A nanobody against a Lysinibacillus homeodomain protein

The binder covers a largely helical surface of a phBC6A51-type homeodomain protein from Lysinibacillus, where hydrophobic side chains lie among polar and charged ones. All structures and outcomes here are computed, not measured, and real binding may differ.

Target sequence: MIYEKRFYKAYLVPDTEKARLMRELKGHEAKVTTIILLAQNDGYLTQEQVAQLVGVTRMTLYRWRHYDYVYQYELERQYDLMSEHYSREFRRSSRRKLSAESIMSDYDNVMMMMGLT

Starting nanobody: QVQLQESGGGLVQAGESLRLSCAASGGTSSLFVMGWFRQAPGKEREFVASIILSIGLTYAMDFVKGRFTISRDNSKNTLYLQMNSLKPEDTAVYYCAAMSSVGNMKSPSSYDYWGQGTQVTVSS

Numbering runs sequentially along each chain, without an antibody scheme. Swapped residues always belong to the binder. Each trial builds on the best design so far, called the reference, and its swaps are kept only if it comes out ahead.

Are Ser54 to Gly, Val102 to Ile and Met105 to Leu a gain, a loss or a wash? Ser54 in CDR2 grazes target Phe7. In CDR3, Val102 rests on target Gln49 and Leu53, and Met105 meets that leucine through packing and a backbone hydrogen bond. The prediction is a loss. Gly54 brushes target Leu12, Ile102 adds Leu45 and Leu105 keeps the old contacts, but binder Phe32 leaves target Leu53. The larger isoleucine may crowd this shared patch.

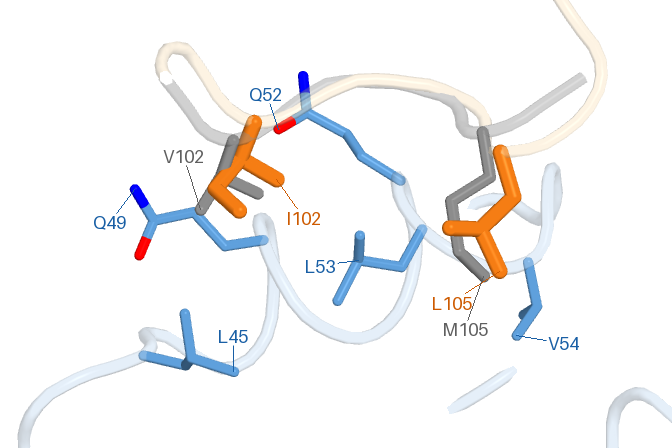
Val102 to Ile and Met105 to Leu near target Leu45, Gln49 and Leu53, with old side chains gray, new ones orange and target residues blue. Here and below, any dashes link polar atoms that lie close in one sampled model; the text counts only contacts that most of the models share.

How do Tyr59 to Arg, Val102 to Ile and Gly103 to Thr affect recognition? Tyr59 in CDR2 lies against target Glu29, Thr33 and Val54, Val102 against Gln49 and Leu53, and Gly103 skims Gln52 and Leu53. Predicted recognition suffers badly, and no reliable pose emerges. Losing the ring or filling the space beside glycine could be responsible.

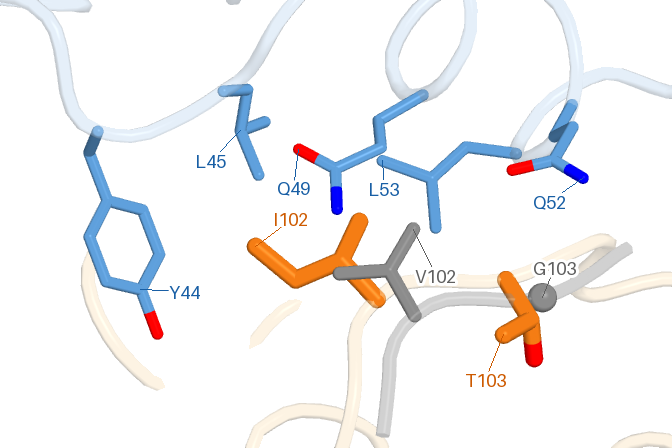
Val102 to Ile and Gly103 to Thr, overlaid on the reference pose near target Gln49, Gln52 and Leu53.

Where does a variant with Phe32 to Val, Ile52 to Ser and Ile55 to Gln land? Phe32 in CDR1 covers target Tyr44, Leu45 and Leu53, while in CDR2 Ile52 touches Leu37 and Ile55 touches Phe7. It is predicted to land far below the reference, with no dependable placement. Shrinking or making polar three hydrophobic contacts at once probably removes too much buried surface.

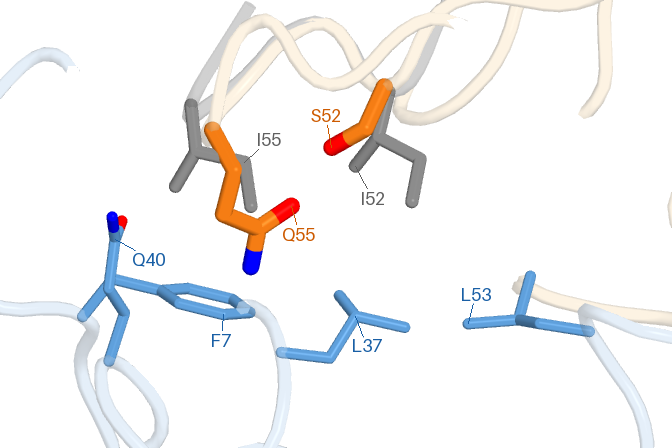
Ile52 to Ser and Ile55 to Gln, overlaid on the reference pose near target Phe7 and Leu37.

What happens to binding with Val33 to Ile, Ser101 to Asp and Val102 to Ile? Val33 in CDR1 just reaches target Leu53, Ser101 in CDR3 has no steady partner, and Val102 sits on Gln49 and Leu53. Predicted binding deteriorates. Ile33 and Asp101 add nothing, Ile102 again reaches target Leu45, and binder Tyr59 slips off target Val54. These contacts do not single out a cause.

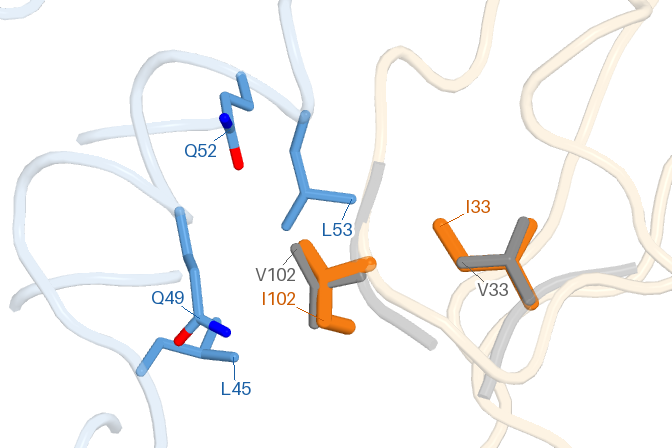
Val33 to Ile and Val102 to Ile near target Leu45, Gln49 and Leu53.

Is Thr58 to Lys a gain, a loss or a wash? This CDR2 threonine hydrogen-bonds to target Lys18. The computed answer is a loss. Lys58 finds no lasting partner, and binder Ile55, Tyr59 and Ala60 lose contacts with target Phe7, Val54 and Glu29, respectively. Trading a hydrogen bond for a positive charge near another lysine likely unsettles the loop.

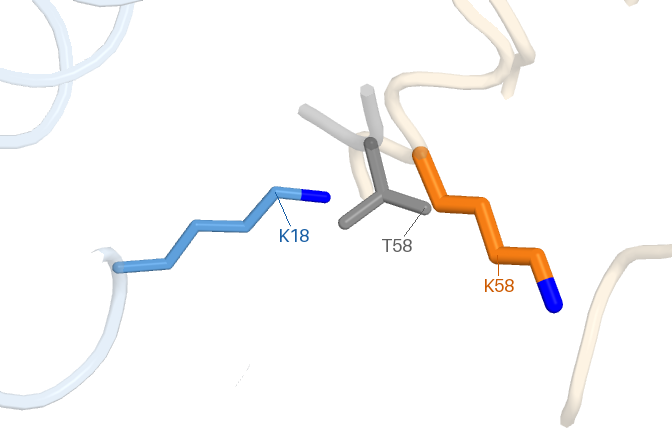
Thr58 to Lys beside target Lys18.

What does Gly56 to Asp do for recognition? This CDR2 glycine makes no regular contact with the target. Predicted recognition improves, and Asp56 joins the reference. Its backbone hydrogen-bonds to target Lys18. Aspartate may steady the loop by being less flexible than glycine, and its charge may suit the nearby lysine, although no salt bridge appears.

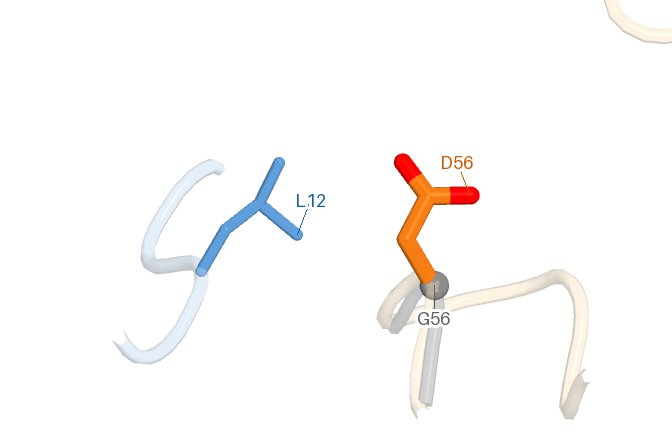
Gly56 to Asp near target Leu12.

Where do Leu31 to Thr, Ser54 to Gln and Leu57 to Val place the design? Leu31 in CDR1 has no steady partner, Ser54 grazes target Lys5 and Phe7, and Leu57 in CDR2 lies against Lys18, Thr33 and Ile36. The prediction falls below the reference. The binder shifts, bringing Gln54 onto target Ile2 and Tyr44 and Val57 onto Leu37 and Gln40, while Thr31 stays free. Binder Phe32 loses target Leu45 and Leu53, which may outweigh the new packing.

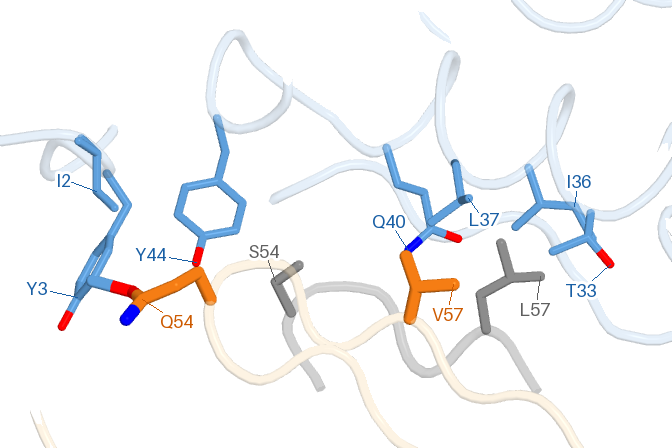
Ser54 to Gln and Leu57 to Val near target Ile2, Leu37, Gln40 and Tyr44.

How does binding respond to Phe32 to Ile, Ser54 to Gln and Leu57 to Val? Phe32 covers target Tyr44, Leu45 and Leu53, Ser54 grazes Lys5 and Phe7, and Leu57 meets Lys18, Thr33 and Ile36. Predicted binding improves, and all three swaps carry forward. The pose shifts, with Gln54 on target Tyr44, Val57 on Ile36, Leu37 and Gln40, and Ile32 only brushing Tyr44. Binder Ile55 leaves target Phe7 for Asn41 and Tyr44 and gains a backbone hydrogen bond to Gln40, while Tyr59 gives up some packing. Comparison with the previous trial suggests that a smaller residue 32 lets CDR2 settle here, though residue 31 also differs.

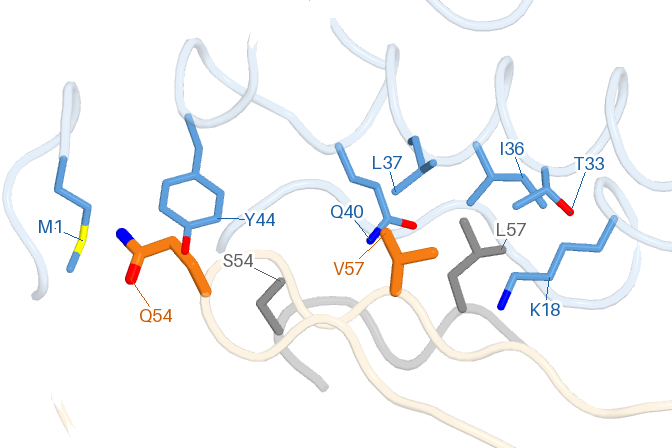
Ser54 to Gln and Leu57 to Val near target Ile36, Leu37, Gln40 and Tyr44.

Do Tyr59 to Arg, Met99 to Val and Asn104 to Arg bring a gain, a loss or a wash? Tyr59 now hydrogen-bonds to target Glu29. In CDR3, Met99 skims target Leu53, while Asn104 pairs backbones with Gln52 and rests on Gly55. A large loss is predicted, with no trustworthy pose. Arginine might seem a natural partner for glutamate, but both variants with Arg59 behave this way, each with other swaps that could be responsible.

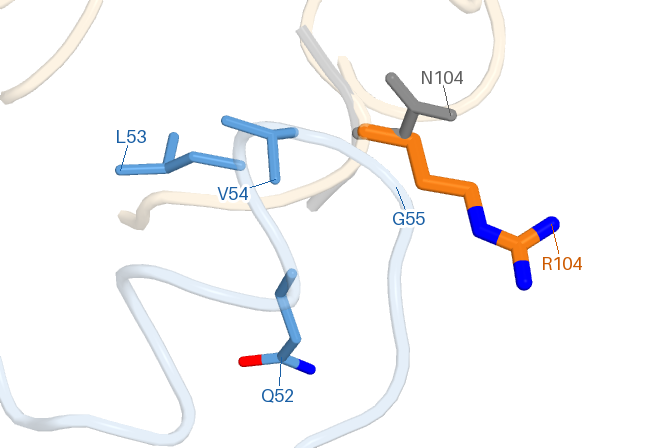
Asn104 to Arg, overlaid on the reference pose near target Gln52 and Gly55.

How is recognition affected by Ile55 to Met, Val57 to Tyr and Val102 to Thr? Ile55 contacts target Gln40, Asn41 and Tyr44, Val57 contacts Ile36, Leu37 and Gln40, and Val102 contacts Gln49, Gln52 and Leu53. Recognition is expected to suffer. Met55 spreads onto target Leu37 and Leu45, and Thr102 hydrogen-bonds to Gln49. However, residue 55 loses its backbone bond to target Gln40, and Tyr57 trades Gln40 for Thr33. The bulkier side chains may hold CDR2 out of position.

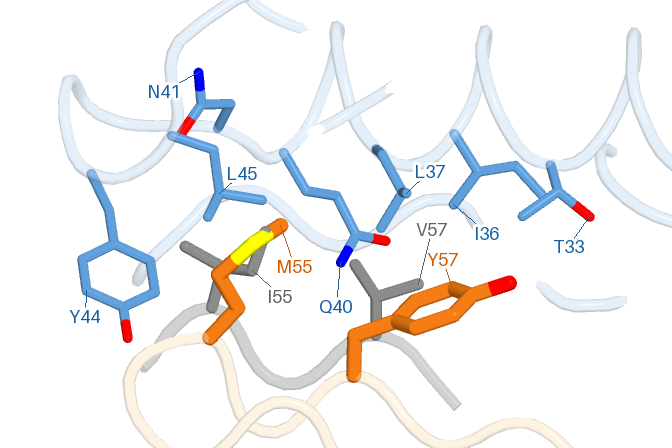
Ile55 to Met and Val57 to Tyr near target Thr33, Leu37, Gln40 and Tyr44.

Where does the variant with Ile52 to Glu and Val57 to Ile rank? Both old residues touch target Leu37, and Val57 also meets Ile36 and Gln40. Its predicted place is far below the reference. Glu52 stays against target Leu37, Ile57 exchanges Gln40 for Lys18, and binder Ile55 loses its Gln40 bond and its hold on Asn41 and Tyr44. A charge against leucine is probably costly, and the larger residue 57 may contribute.

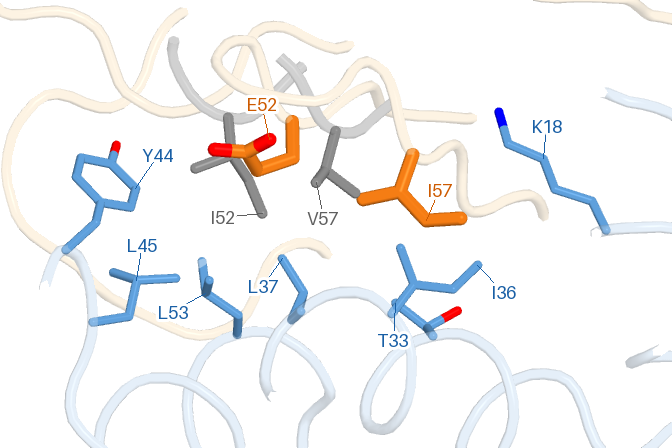
Ile52 to Glu and Val57 to Ile near target Lys18, Ile36 and Leu37.

What becomes of binding with Val57 to Leu and Val102 to Ile? Val57 sits on target Ile36, Leu37 and Gln40, and Val102 on Gln49, Gln52 and Leu53. Modelled binding weakens. Ile102 keeps the same partners, while Leu57 loses target Gln40. Valine may simply fit better at either site, since each swap adds just one carbon.

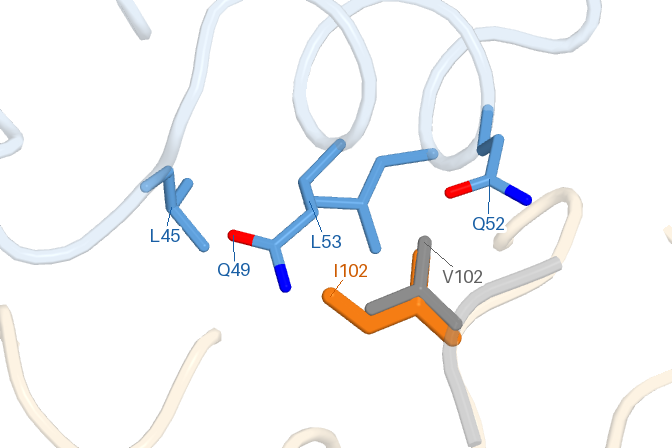
Val102 to Ile near target Gln49, Gln52 and Leu53.

Are Leu31 to Ser, Ile55 to Phe and Val57 to Asn a gain, a loss or a wash? Leu31 brushes target Tyr44, Ile55 holds Gln40, Asn41 and Tyr44, and Val57 meets Ile36, Leu37 and Gln40. The prediction is a loss. The binder moves, leaving Ser31 without a partner, Phe55 on target Arg6 and Tyr44, and Asn57 on Ala10. The hydrogen bonds from binder residues 55 and 59 disappear. Polar asparagine likely suits the Ile36 and Leu37 patch poorly.

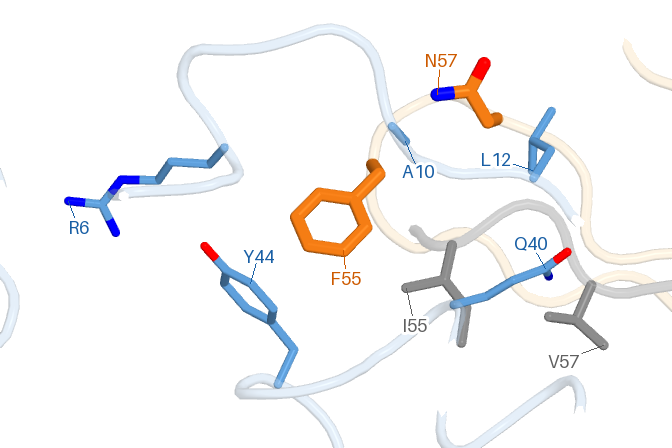
Ile55 to Phe and Val57 to Asn near target Arg6, Ala10 and Tyr44, with the old binder overlaid on the new pose.

What do Ile32 to Phe and Asn104 to Leu mean for recognition? Ile32 lightly touches target Tyr44, and Asn104 bonds to the Gln52 backbone and lies against Gly55. Predicted recognition suffers severely, with no convincing pose. The restored ring may not suit the shifted binder, or asparagine may support a loop shape that neither leucine nor arginine preserves.

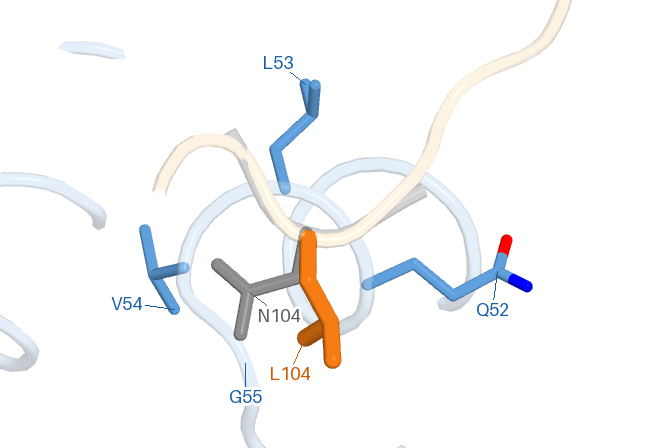
Asn104 to Leu, overlaid on the reference pose near target Gln52 and Gly55.

Where do Leu31 to Thr and Ile52 to Val leave the design? Leu31 grazes target Tyr44, and Ile52 rests on Leu37. The prediction puts it above the reference, so both swaps stay. Thr31 still grazes target Tyr44, while Val52 lightly touches Leu37, Tyr44, Leu45 and Leu53. A smaller hydrophobic residue may ease the fit, but such faint contacts explain little, and neither swap can claim the credit alone.

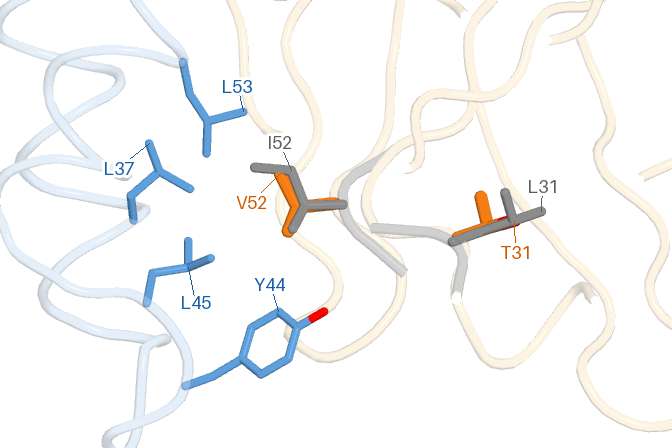
Leu31 to Thr and Ile52 to Val near target Leu37, Tyr44, Leu45 and Leu53.

What happens to binding with Ile55 to Phe and Asp56 to Ala? Both old residues now hydrogen-bond to target Gln40 through their backbones, and Ile55 packs against Gln40, Asn41 and Tyr44. Binding is expected to deteriorate. Phe55 adds target Leu45 and Ala56 brushes Leu12, but both Gln40 bonds vanish, as does the bond from binder Tyr59 to target Glu29. Extra packing apparently cannot replace the loop's hydrogen bonds.

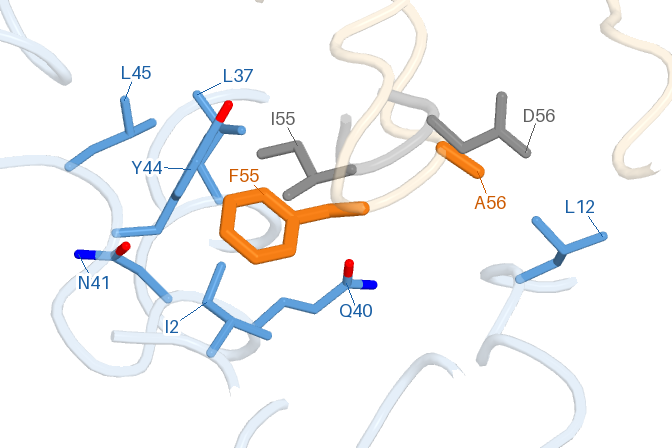
Ile55 to Phe and Asp56 to Ala near target Leu12, Gln40, Tyr44 and Leu45.

The best design overall carries Leu31 to Thr, Phe32 to Ile, Ile52 to Val, Ser54 to Gln, Gly56 to Asp and Leu57 to Val. It is predicted to be far better than the start, with a confidently modelled interface.

Final nanobody: QVQLQESGGGLVQAGESLRLSCAASGGTSSTIVMGWFRQAPGKEREFVASIVLQIDVTYAMDFVKGRFTISRDNSKNTLYLQMNSLKPEDTAVYYCAAMSSVGNMKSPSSYDYWGQGTQVTVSS

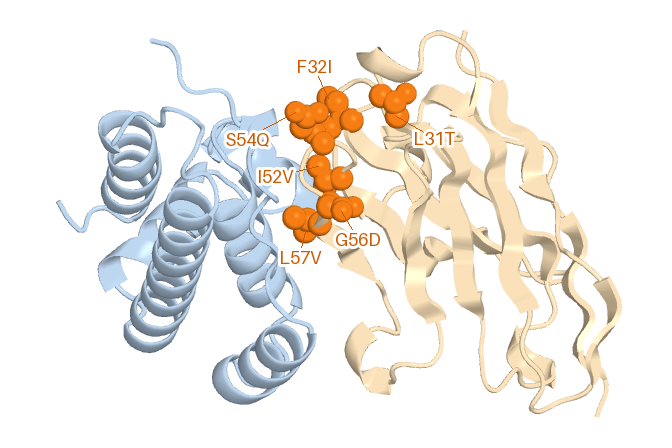
The final complex, with the target pale blue, the binder pale orange and the changed side chains as orange spheres.

The predictions favor a compact CDR2 gathered around target Gln40, with backbone hydrogen bonds from binder Ile55 and Asp56. Ile55 also covers target Asn41 and Tyr44, polar Gln54 lies on Tyr44, and small, hydrophobic Val57 fits against Ile36 and Leu37. Target Glu29 takes a hydrogen bond from binder Tyr59 and a salt bridge from Lys106. In CDR3, the favored arrangement has Val102 on target Gln49, Gln52 and Leu53, with Asn104 and Met105 pairing backbones with the latter two.

The predictions disfavor lysine at binder position 58, tested alone in the starting pose. Less certainly, because the swaps came in groups, they argue against polar or charged residues at 52, bulkier ones at 55, larger or polar ones at 57, and replacing Tyr59, Val102 or Asn104. On this surface they favor modest side chains that preserve the backbone hydrogen bonds over larger ones that touch more of the target.